A glutamate on a loop, a few residues ahead of a helical tryptophan, is the landmark of the site considered here. The target is a replicative helicase inhibitor G39P N-terminal domain-containing protein from Bacillota, possibly a single domain of it, and the binder is an antibody Fv. Every structure and outcome below is computed, and nothing comes from a binding measurement.

Target sequence: MQDTIIQLKALGQMPDSLTGNPAGELVSKYDELLIKVKTPLTEEEVEALIGIFPESTMYEVEWTLLHLVETYMKPELLSKYRNLISKCPSEEWRDTMKVRLDNWEKKNGRLI

Starting design: VH: EVQLVESGGGLVQPGRSLRLSCAASGFTSDIIVDNWVRQAPGKGLEWVSGIIVDIILDSYADSVQGRFTISRDNGKNSLYLQMNSLRAEDTALYFCAKILGRRRSGDAFDVWGQGTMVTVSS VL: QSELTQPRSVSGSPGQSVTISCTGSSSDELKKRLVHWYQQHPGKAPKLLISGNSNRQSGVPDRFSGSKSGNTASLTISGLQAEDEADYYCQSTDPATGVSVFGTGTDVTVL

Modelled complex:
């Protein structure tokens, strides 16, 4: 597992900026680490990243996280990815990723 | 920075087709989502279509569903809008607009082109 | 009904504050979505001012502020200046479907 992802996992779930007031240094640390993440990702790395989604938002930093996690969305990995999504601690992000996966599979799953 | 140039607009008759292009240059690796947004003369902004770059997931406004198709050539960093069965109400200035993933702007449209004019008239 | 409702026009004198509302077409549409704000001067492309309800973009004056409460987002321009005379749009995207909607737009006039 990449050292950057080990650090993100150790930070844990992003604090929610709608219901809290996370310190600017903490927000910047998540953002700076996410920029350094290298693709392709392993299954364990995707699981670790899925675990850090905020309940809703942390000043939009979670969008970088979403786009990283979605690089695992490939025809041969769809069942694994669906299982990983189910482990997301945020109900909102879990449901969002499921709908995005369903839409992607409808349009792209036939190309296998 | 990312720079966007739209092309392919023009005057066409109802029922005909046009294909719009948007060429991107600069730090294009930051682009995550591509969009087409239109503005009829003297009117507001209307989102038309979007496509997620890495996973090729497209979506459409109800007004264009089934008539318009968004696509990308990732090798050229080019965005396209195929517009079929054009109607007078499709007359507008068409912008390409992009979401950049590393600007703390979430799913907002960070970068805009200057637009290309489409006129649908007999 | 995927249109966000804004007032058609708002006006104020220089130095006054104006507030532009943005309301979802259903009572829940904006509750869990981010709302973004754009400024458009005549003949120009839109410019992103505020993302994520309240995050002012680089180079945007601090007299611009955004907020959201329930199904209504607000853009406030405090200390109104002549160059603030423009059209303003809210926008949101359903993160699940990727479908975006713009508000109806507000013409801000500086008296």
């Amino acid at each position: 597992m990449q050292d950057t992802i080990i650090q993100l996992k150790a930070l844990g779930q992003m604090p929610d900026s709608l219901t809290g007031n996370p310190a600017g240094e903490l927000v910047s640390k998540y953002d700076e680490l996410l920029i350094k993440v290298k693709t392709p990702l392993t299954e364990e790395e995707v699981e670790a990243l899925i675990g850090i989604f905020p309940e809703s938002t942390m000043y939009e930093v979670e969008w970088t996280l979403l786009h990283l996690v979605e690089t695992y969305m490939k025809p041969e990995l769809l069942s694994k990815y669906r299982n990983l999504i189910s482990k997301c601690p945020s109900e909102e992000w879990r449901d969002t990723m499921k709908v995005r996966l369903d839409n992607w599979e409808k349009k792209n799953g036939r190309l296998i | 920075e990312v720079q966007l140039v739209e092309s392919g607009g023009g005057l066409v008759q109802p029922g005909r087709s046009l294909r719009l292009s948007c060429a991107a240059s600069g730090f294009t690796s930051d682009i995550i989502v591509d969009n087409w947004v239109r503005q009829a003369p003297g009117k507001g902004l209307e989102w038309v279509s979007g496509i997620i770059v890495d996973i090729i997931l497209d979506s459409y406004a109800d007004s264009v569903q089934g008539r318009f198709t968004i696509s990308r050539d990732n090798g050229k960093n080019s965005l396209y809008l195929q517009m079929n069965s054009l109607r007078a109400e499709d007359t507008a200035l068409y912008f390409c607009a992009k979401i950049l993933g590393r600007r703390r702007s979430g799913d907002a449209f960070d970068v805009w082109g200057q637009g290309t004019m489409v006129t649908v008239s007999s | 009904q995927s249109e966000l409702t804004q007032p058609r026009s708002v006006s104020g004198s220089p130095g006054q504050s104006v507030t532009i509302s943005c309301t979802g077409s259903s009572s829940d549409e904006l509750k869990k979505r981010l709302v973004h704000w754009y400024q458009q001067h005549p003949g120009k492309a839109p410019k992103l001012l505020i993302s994520g309800n309240s995050n002012r973009q680089s180079g945007v004056p601090d007299r611009f502020s955004g907020s959201k409460s329930g199904n209504t987002a607000s853009l406030t321009i405090s200390g109104l200046q002549a160059e603030d005379e423009a059209d303003y749009y809210c926008q949101s995207t359903d993160p699940a479907t990727g479908v975006s909607v713009f508000g109806t737009g507000t013409d801000v006039t500086v008296l």

Numbering runs sequentially along each chain rather than following an antibody scheme. Binder residues are marked VH or VL, and unmarked residues belong to the target.

In the starting model, that glutamate, Glu60, hydrogen bonds with VL Ser51, VL Asn55 and the backbone of VL Gly52. CDR-H3 and CDR-L3 meet Trp63, while CDR-H2 lies against Met73, Trp104 and Lys107. Each round is compared with the parent sequence, the best design up to that point.

Round 1 makes two changes, leucine in place of VH Ile56 in CDR-H2 and arginine in place of VL Asn55 in CDR-L2. Together they are expected to enhance affinity, and both enter the parent sequence. The leucine has no steady target contact, whereas the isoleucine made a backbone hydrogen bond to Asn108. The arginine turns a hydrogen bond with Glu60 into a salt bridge, making charge pairing the likelier source of the gain, though this round cannot separate the changes.

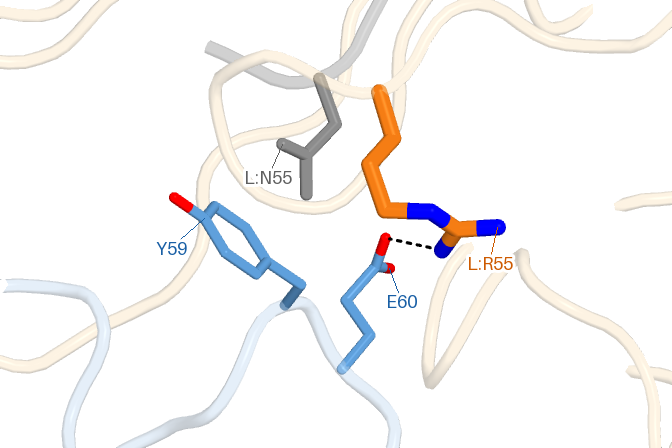
Arginine in place of VL Asn55 near Tyr59 and Glu60, with the old side chain gray, the new one orange and target residues blue. Throughout, dashed lines are the polar contacts of just the one model drawn; the text goes by what most predictions agree on, which may be fewer bonds.

Round 2 puts tyrosine in place of VL Ser51, a framework residue. Predicted binding is much weaker, so serine stays. Its hydrogen bond to Glu60 disappears, and the tyrosine finds no lasting partner. VL Gly52 also loses its bond to Glu60, and VL Leu34 leaves Thr57, suggesting that the large ring disturbs its neighbors.

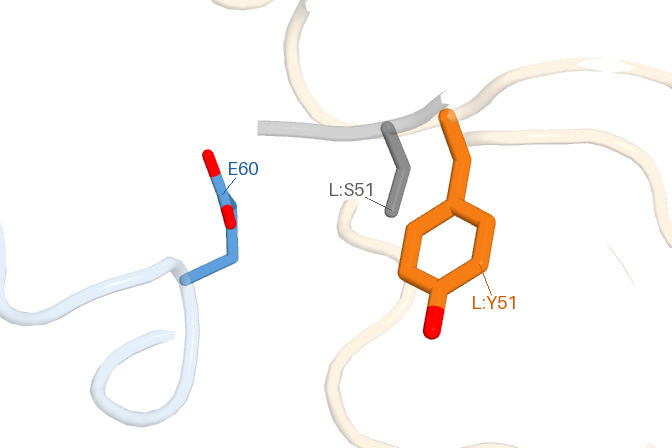
Tyrosine in place of VL Ser51, shown with Glu60.

In round 3, methionine in place of VH Gly106 in CDR-H3 is strongly disfavored by the calculation and is dropped. The glycine backbone hydrogen bonds to Glu60, while methionine only rests against that residue. The contacts from VL Ser51 to Glu60 and VL Leu34 to Thr57 go too. A side chain here may crowd the arrangement around the glutamate.

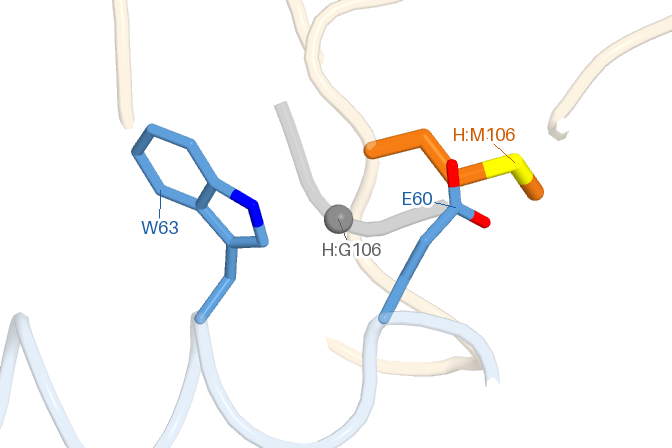
Methionine in place of VH Gly106, beside Glu60 and Trp63.

Round 4 tries histidine in place of VL Gly52 in CDR-L2. This is expected to reduce affinity greatly, and the parent sequence stands. The variant cannot be placed reliably on the target, so its contacts are unknown. Since the glycine brings its backbone within bonding distance of Glu60, there may be little room for a ring.

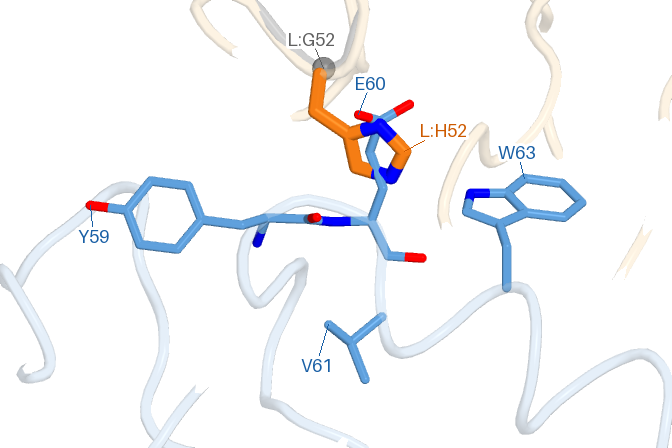
Histidine in place of VL Gly52, overlaid on the parent's pose with Tyr59, Glu60, Val61 and Trp63.

With lysine in place of VH Ile55 in CDR-H2, round 5 gives weaker predicted binding, and isoleucine is retained. Lysine preserves the contacts with Met73 and Trp104 and adds hydrogen bonds to the backbones of Glu70 and Met73, while VL Ala96 loses touch with Thr96. The new bonds perhaps fail to repay the cost of drawing a charge out of water into nonpolar surroundings.

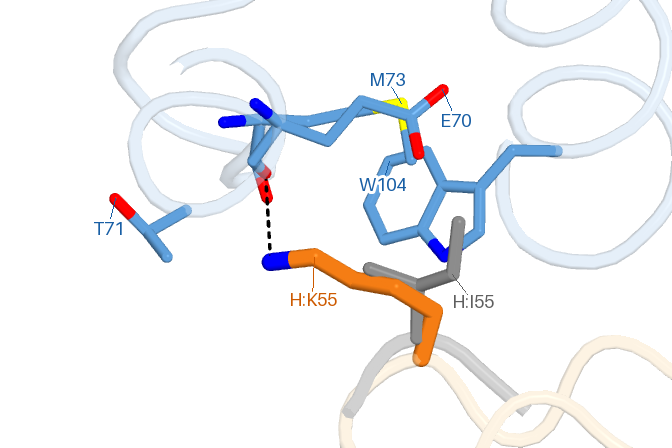
Lysine in place of VH Ile55, among Glu70, Thr71, Met73 and Trp104.

Round 6 brings tyrosine in place of VL Gly52. The calculation strongly disfavors it, and glycine remains. As with histidine, no trustworthy pose emerges to show what becomes of the backbone bond to Glu60, so crowding is again only an inference.

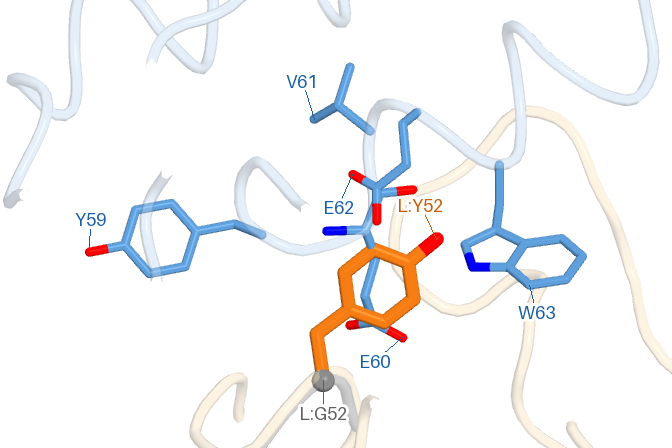
Tyrosine in place of VL Gly52, overlaid on the parent's pose with Tyr59 through Trp63.

Round 7 puts asparagine in place of VL Arg55. Predicted binding is weaker, so arginine is kept. The salt bridge to Glu60 reverts to a hydrogen bond, and VL Leu34 parts from Thr57. Because VH Leu56 is present in both designs, this comparison isolates the arginine and shows that it contributes in its own right.

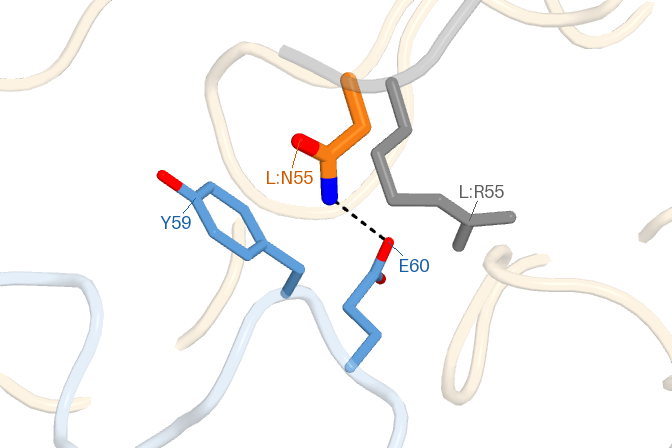
Asparagine in place of VL Arg55, near Tyr59 and Glu60.

Leucine in place of VH Asp107 in CDR-H3, the change in round 8, is expected to reduce affinity and is set aside. Either side chain lies against Trp63, but with leucine VL Pro95 loses contact with Thr96. A nonpolar group might seem the natural partner for tryptophan, yet it gains no new contact. The contacts explain this result only partly.

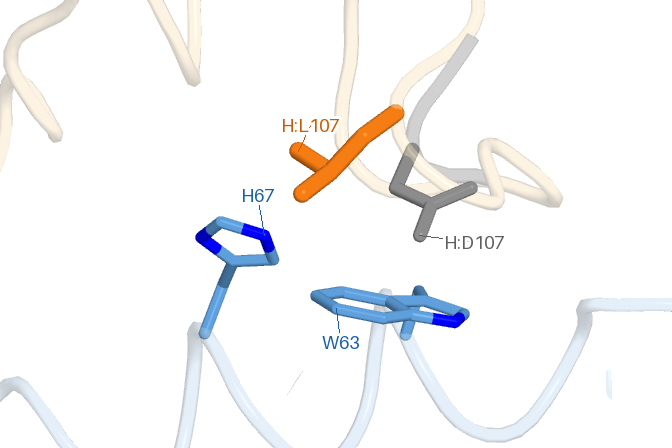
Leucine in place of VH Asp107, with Trp63 and His67.

Round 9 tests asparagine in place of VH Gly106. It is disfavored by the calculation, leaving the parent sequence unchanged. Asparagine leans on Trp63 and gives up the backbone bond to Glu60, and a new backbone hydrogen bond from VH Arg102 to Thr64 apparently does not compensate. With both a polar and a nonpolar replacement faring worse, glycine's small size or backbone freedom may be what matters.

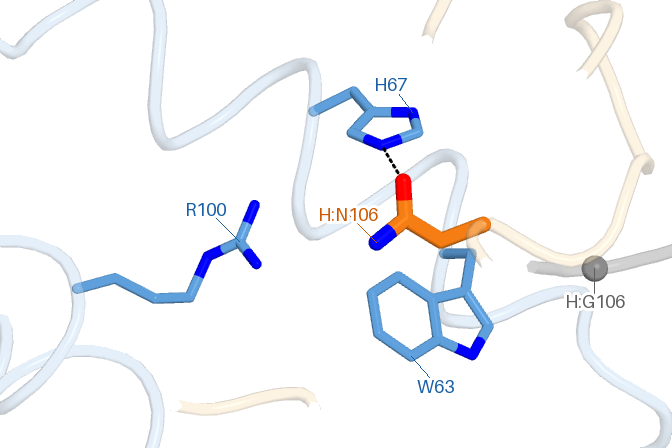
Asparagine in place of VH Gly106 near Trp63, His67 and Arg100, with the parent overlaid on the new pose.

Round 10 puts threonine in place of VH Ile52 in CDR-H2. Predicted binding is much stronger, and this becomes the parent sequence. Both residues only graze Arg100, and the differences appear elsewhere. VH Leu57 now reaches Arg100, and VH Asp107 settles against His67 and hydrogen bonds to it, although VL Leu34 leaves Thr57. The smaller, more polar side chain plausibly acts indirectly, letting the VH loops seat better.

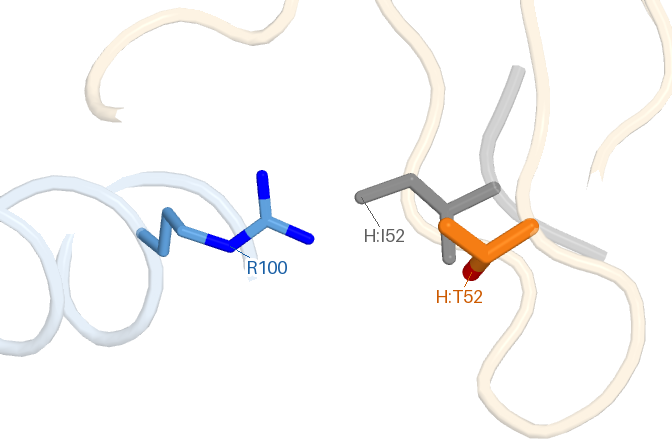
Threonine in place of VH Ile52, shown with Arg100.

In round 11, proline in place of VL Leu34 in CDR-L1 is favored by the calculation and carried forward. Leucine touches Glu60, whereas proline touches Trp63 as well, and VH Arg104 gains a hydrogen bond to the Tyr59 backbone. Proline rings often sit well against aromatic faces and can stiffen a loop. Such benefits seem to outweigh losing the VL Lys32 packing against Glu92 and the VL Ser51 bond to Glu60.

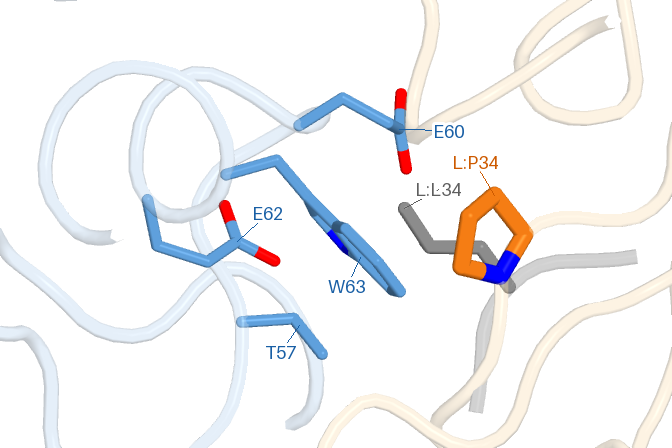
Proline in place of VL Leu34, with Thr57, Glu60, Glu62 and Trp63.

Round 12 combines valine in place of VL Pro34 with threonine in place of VL Ser100 in CDR-L3. The pair is expected to reduce affinity sharply, and neither change is kept. Valine still meets Glu60 but not Trp63, and VH Arg104 loses its bond to Tyr59. Neither residue at VL position 100 steadily touches the target, so suspicion falls on removing the proline, without proof.

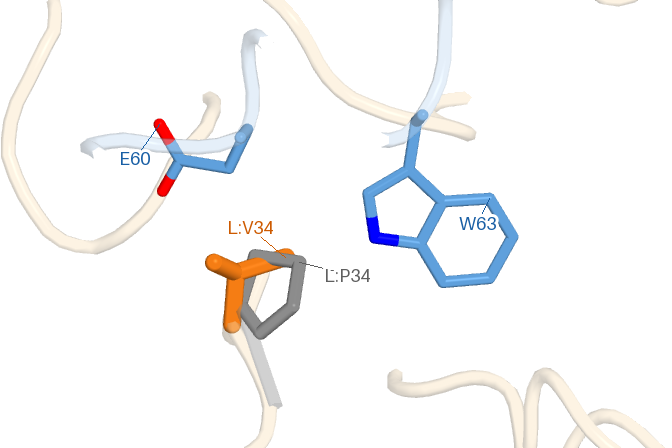
Valine in place of VL Pro34, beside Glu60 and Trp63.

Round 13 pairs tryptophan in place of VH Gly106 with tyrosine in place of VL Gly52. Predicted binding is far weaker, and both glycines stay. In the current parent they only brush the target. The tryptophan reaches His67 and the tyrosine Glu60, while VL Lys68 forms a salt bridge with Glu60 and VL Lys32 regains Glu92. However, VH Ile32 leaves His67, VH Asp54 leaves Thr71, and VH Arg104 loses its bond to Tyr59. The rings may shift the whole Fv, though their effects cannot be separated.

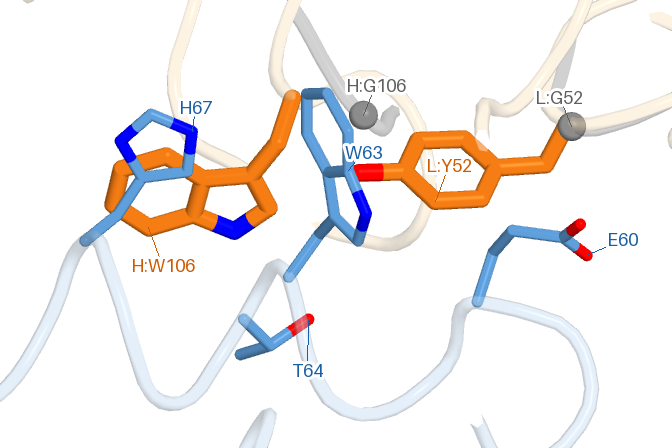
Tryptophan in place of VH Gly106 and tyrosine in place of VL Gly52 near Glu60, Trp63, Thr64 and His67, with the parent overlaid on the new pose.

Round 14 tries valine in place of VL Ala96 in CDR-L3. Predicted binding is essentially unchanged, so the parent sequence keeps alanine. Both small nonpolar residues contact Thr96 and Val99. A new salt bridge between VH Asp54 and Lys74 may be offset by VL Pro95 losing Thr96.

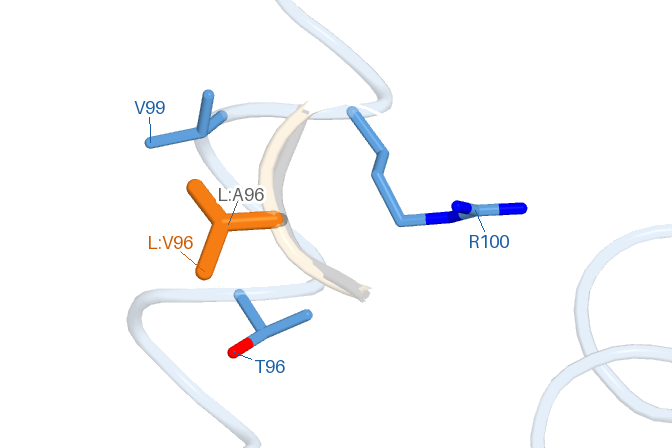
Valine in place of VL Ala96, with Thr96, Val99 and Arg100.

Round 15 introduces arginine in place of VH Gly106 and glycine in place of VL Arg55. The calculation disfavors the combination, and it is not adopted. The new arginine forms a salt bridge with Asp31 and lies along Glu60 and Val61, and VL Asn53 gains a hydrogen bond to Glu60. Meanwhile, the VL Arg55 salt bridge to Glu60 vanishes, and VH Arg104 lets go of Tyr59 and Val61. The new charge pair apparently cannot make up for these losses.

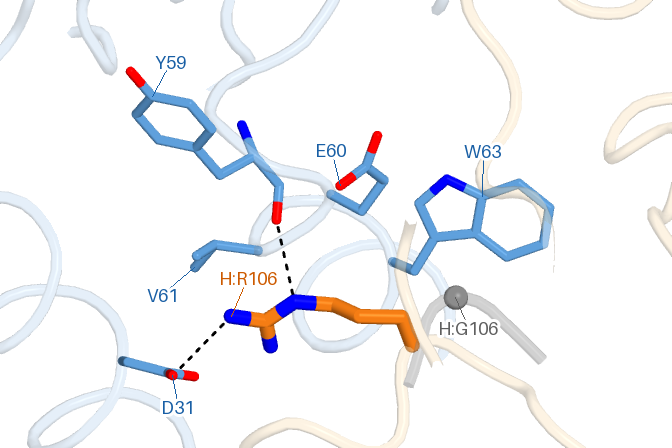
Arginine in place of VH Gly106, among Asp31, Tyr59, Glu60, Val61 and Trp63.

The best design overall is the one from round 11, carrying VH Thr52, VH Leu56, VL Pro34 and VL Arg55. Its predicted binding is much stronger than that of the starting design, and its interface is modelled with confidence.

Final design: VH: EVQLVESGGGLVQPGRSLRLSCAASGFTSDIIVDNWVRQAPGKGLEWVSGITVDILLDSYADSVQGRFTISRDNGKNSLYLQMNSLRAEDTALYFCAKILGRRRSGDAFDVWGQGTMVTVSS VL: QSELTQPRSVSGSPGQSVTISCTGSSSDELKKRPVHWYQQHPGKAPKLLISGNSRRQSGVPDRFSGSKSGNTASLTISGLQAEDEADYYCQSTDPATGVSVFGTGTDVTVL

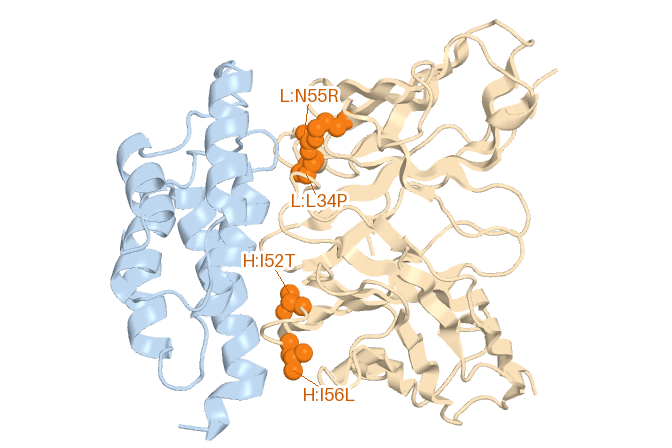
The whole final complex, with the target pale blue, the binder pale orange and side chains that differ from the start as orange spheres.

Around Glu60 and Trp63, the predictions favor a positive partner for the glutamate, VL Arg55, and compact rings against the tryptophan, VL Pro34 and VL Pro95. They prefer aspartate to leucine at VH 107, which hydrogen bonds to His67. Around Trp104, the modelled interface rests on nonpolar VH Ile55 and VH Leu57, with VH Asp58 pairing with Lys107 and threonine preferred to isoleucine nearby at VH 52. Either alanine or valine serves at VL 96.

The predictions argue against replacing VH Gly106, putting aromatic rings at VL 51 or VL 52, placing lysine at VH 55, or removing the charge at VL 55. Above all, they favor changes that suit the neighboring loops, since a side chain that gains contacts of its own can still leave the interface as a whole worse off.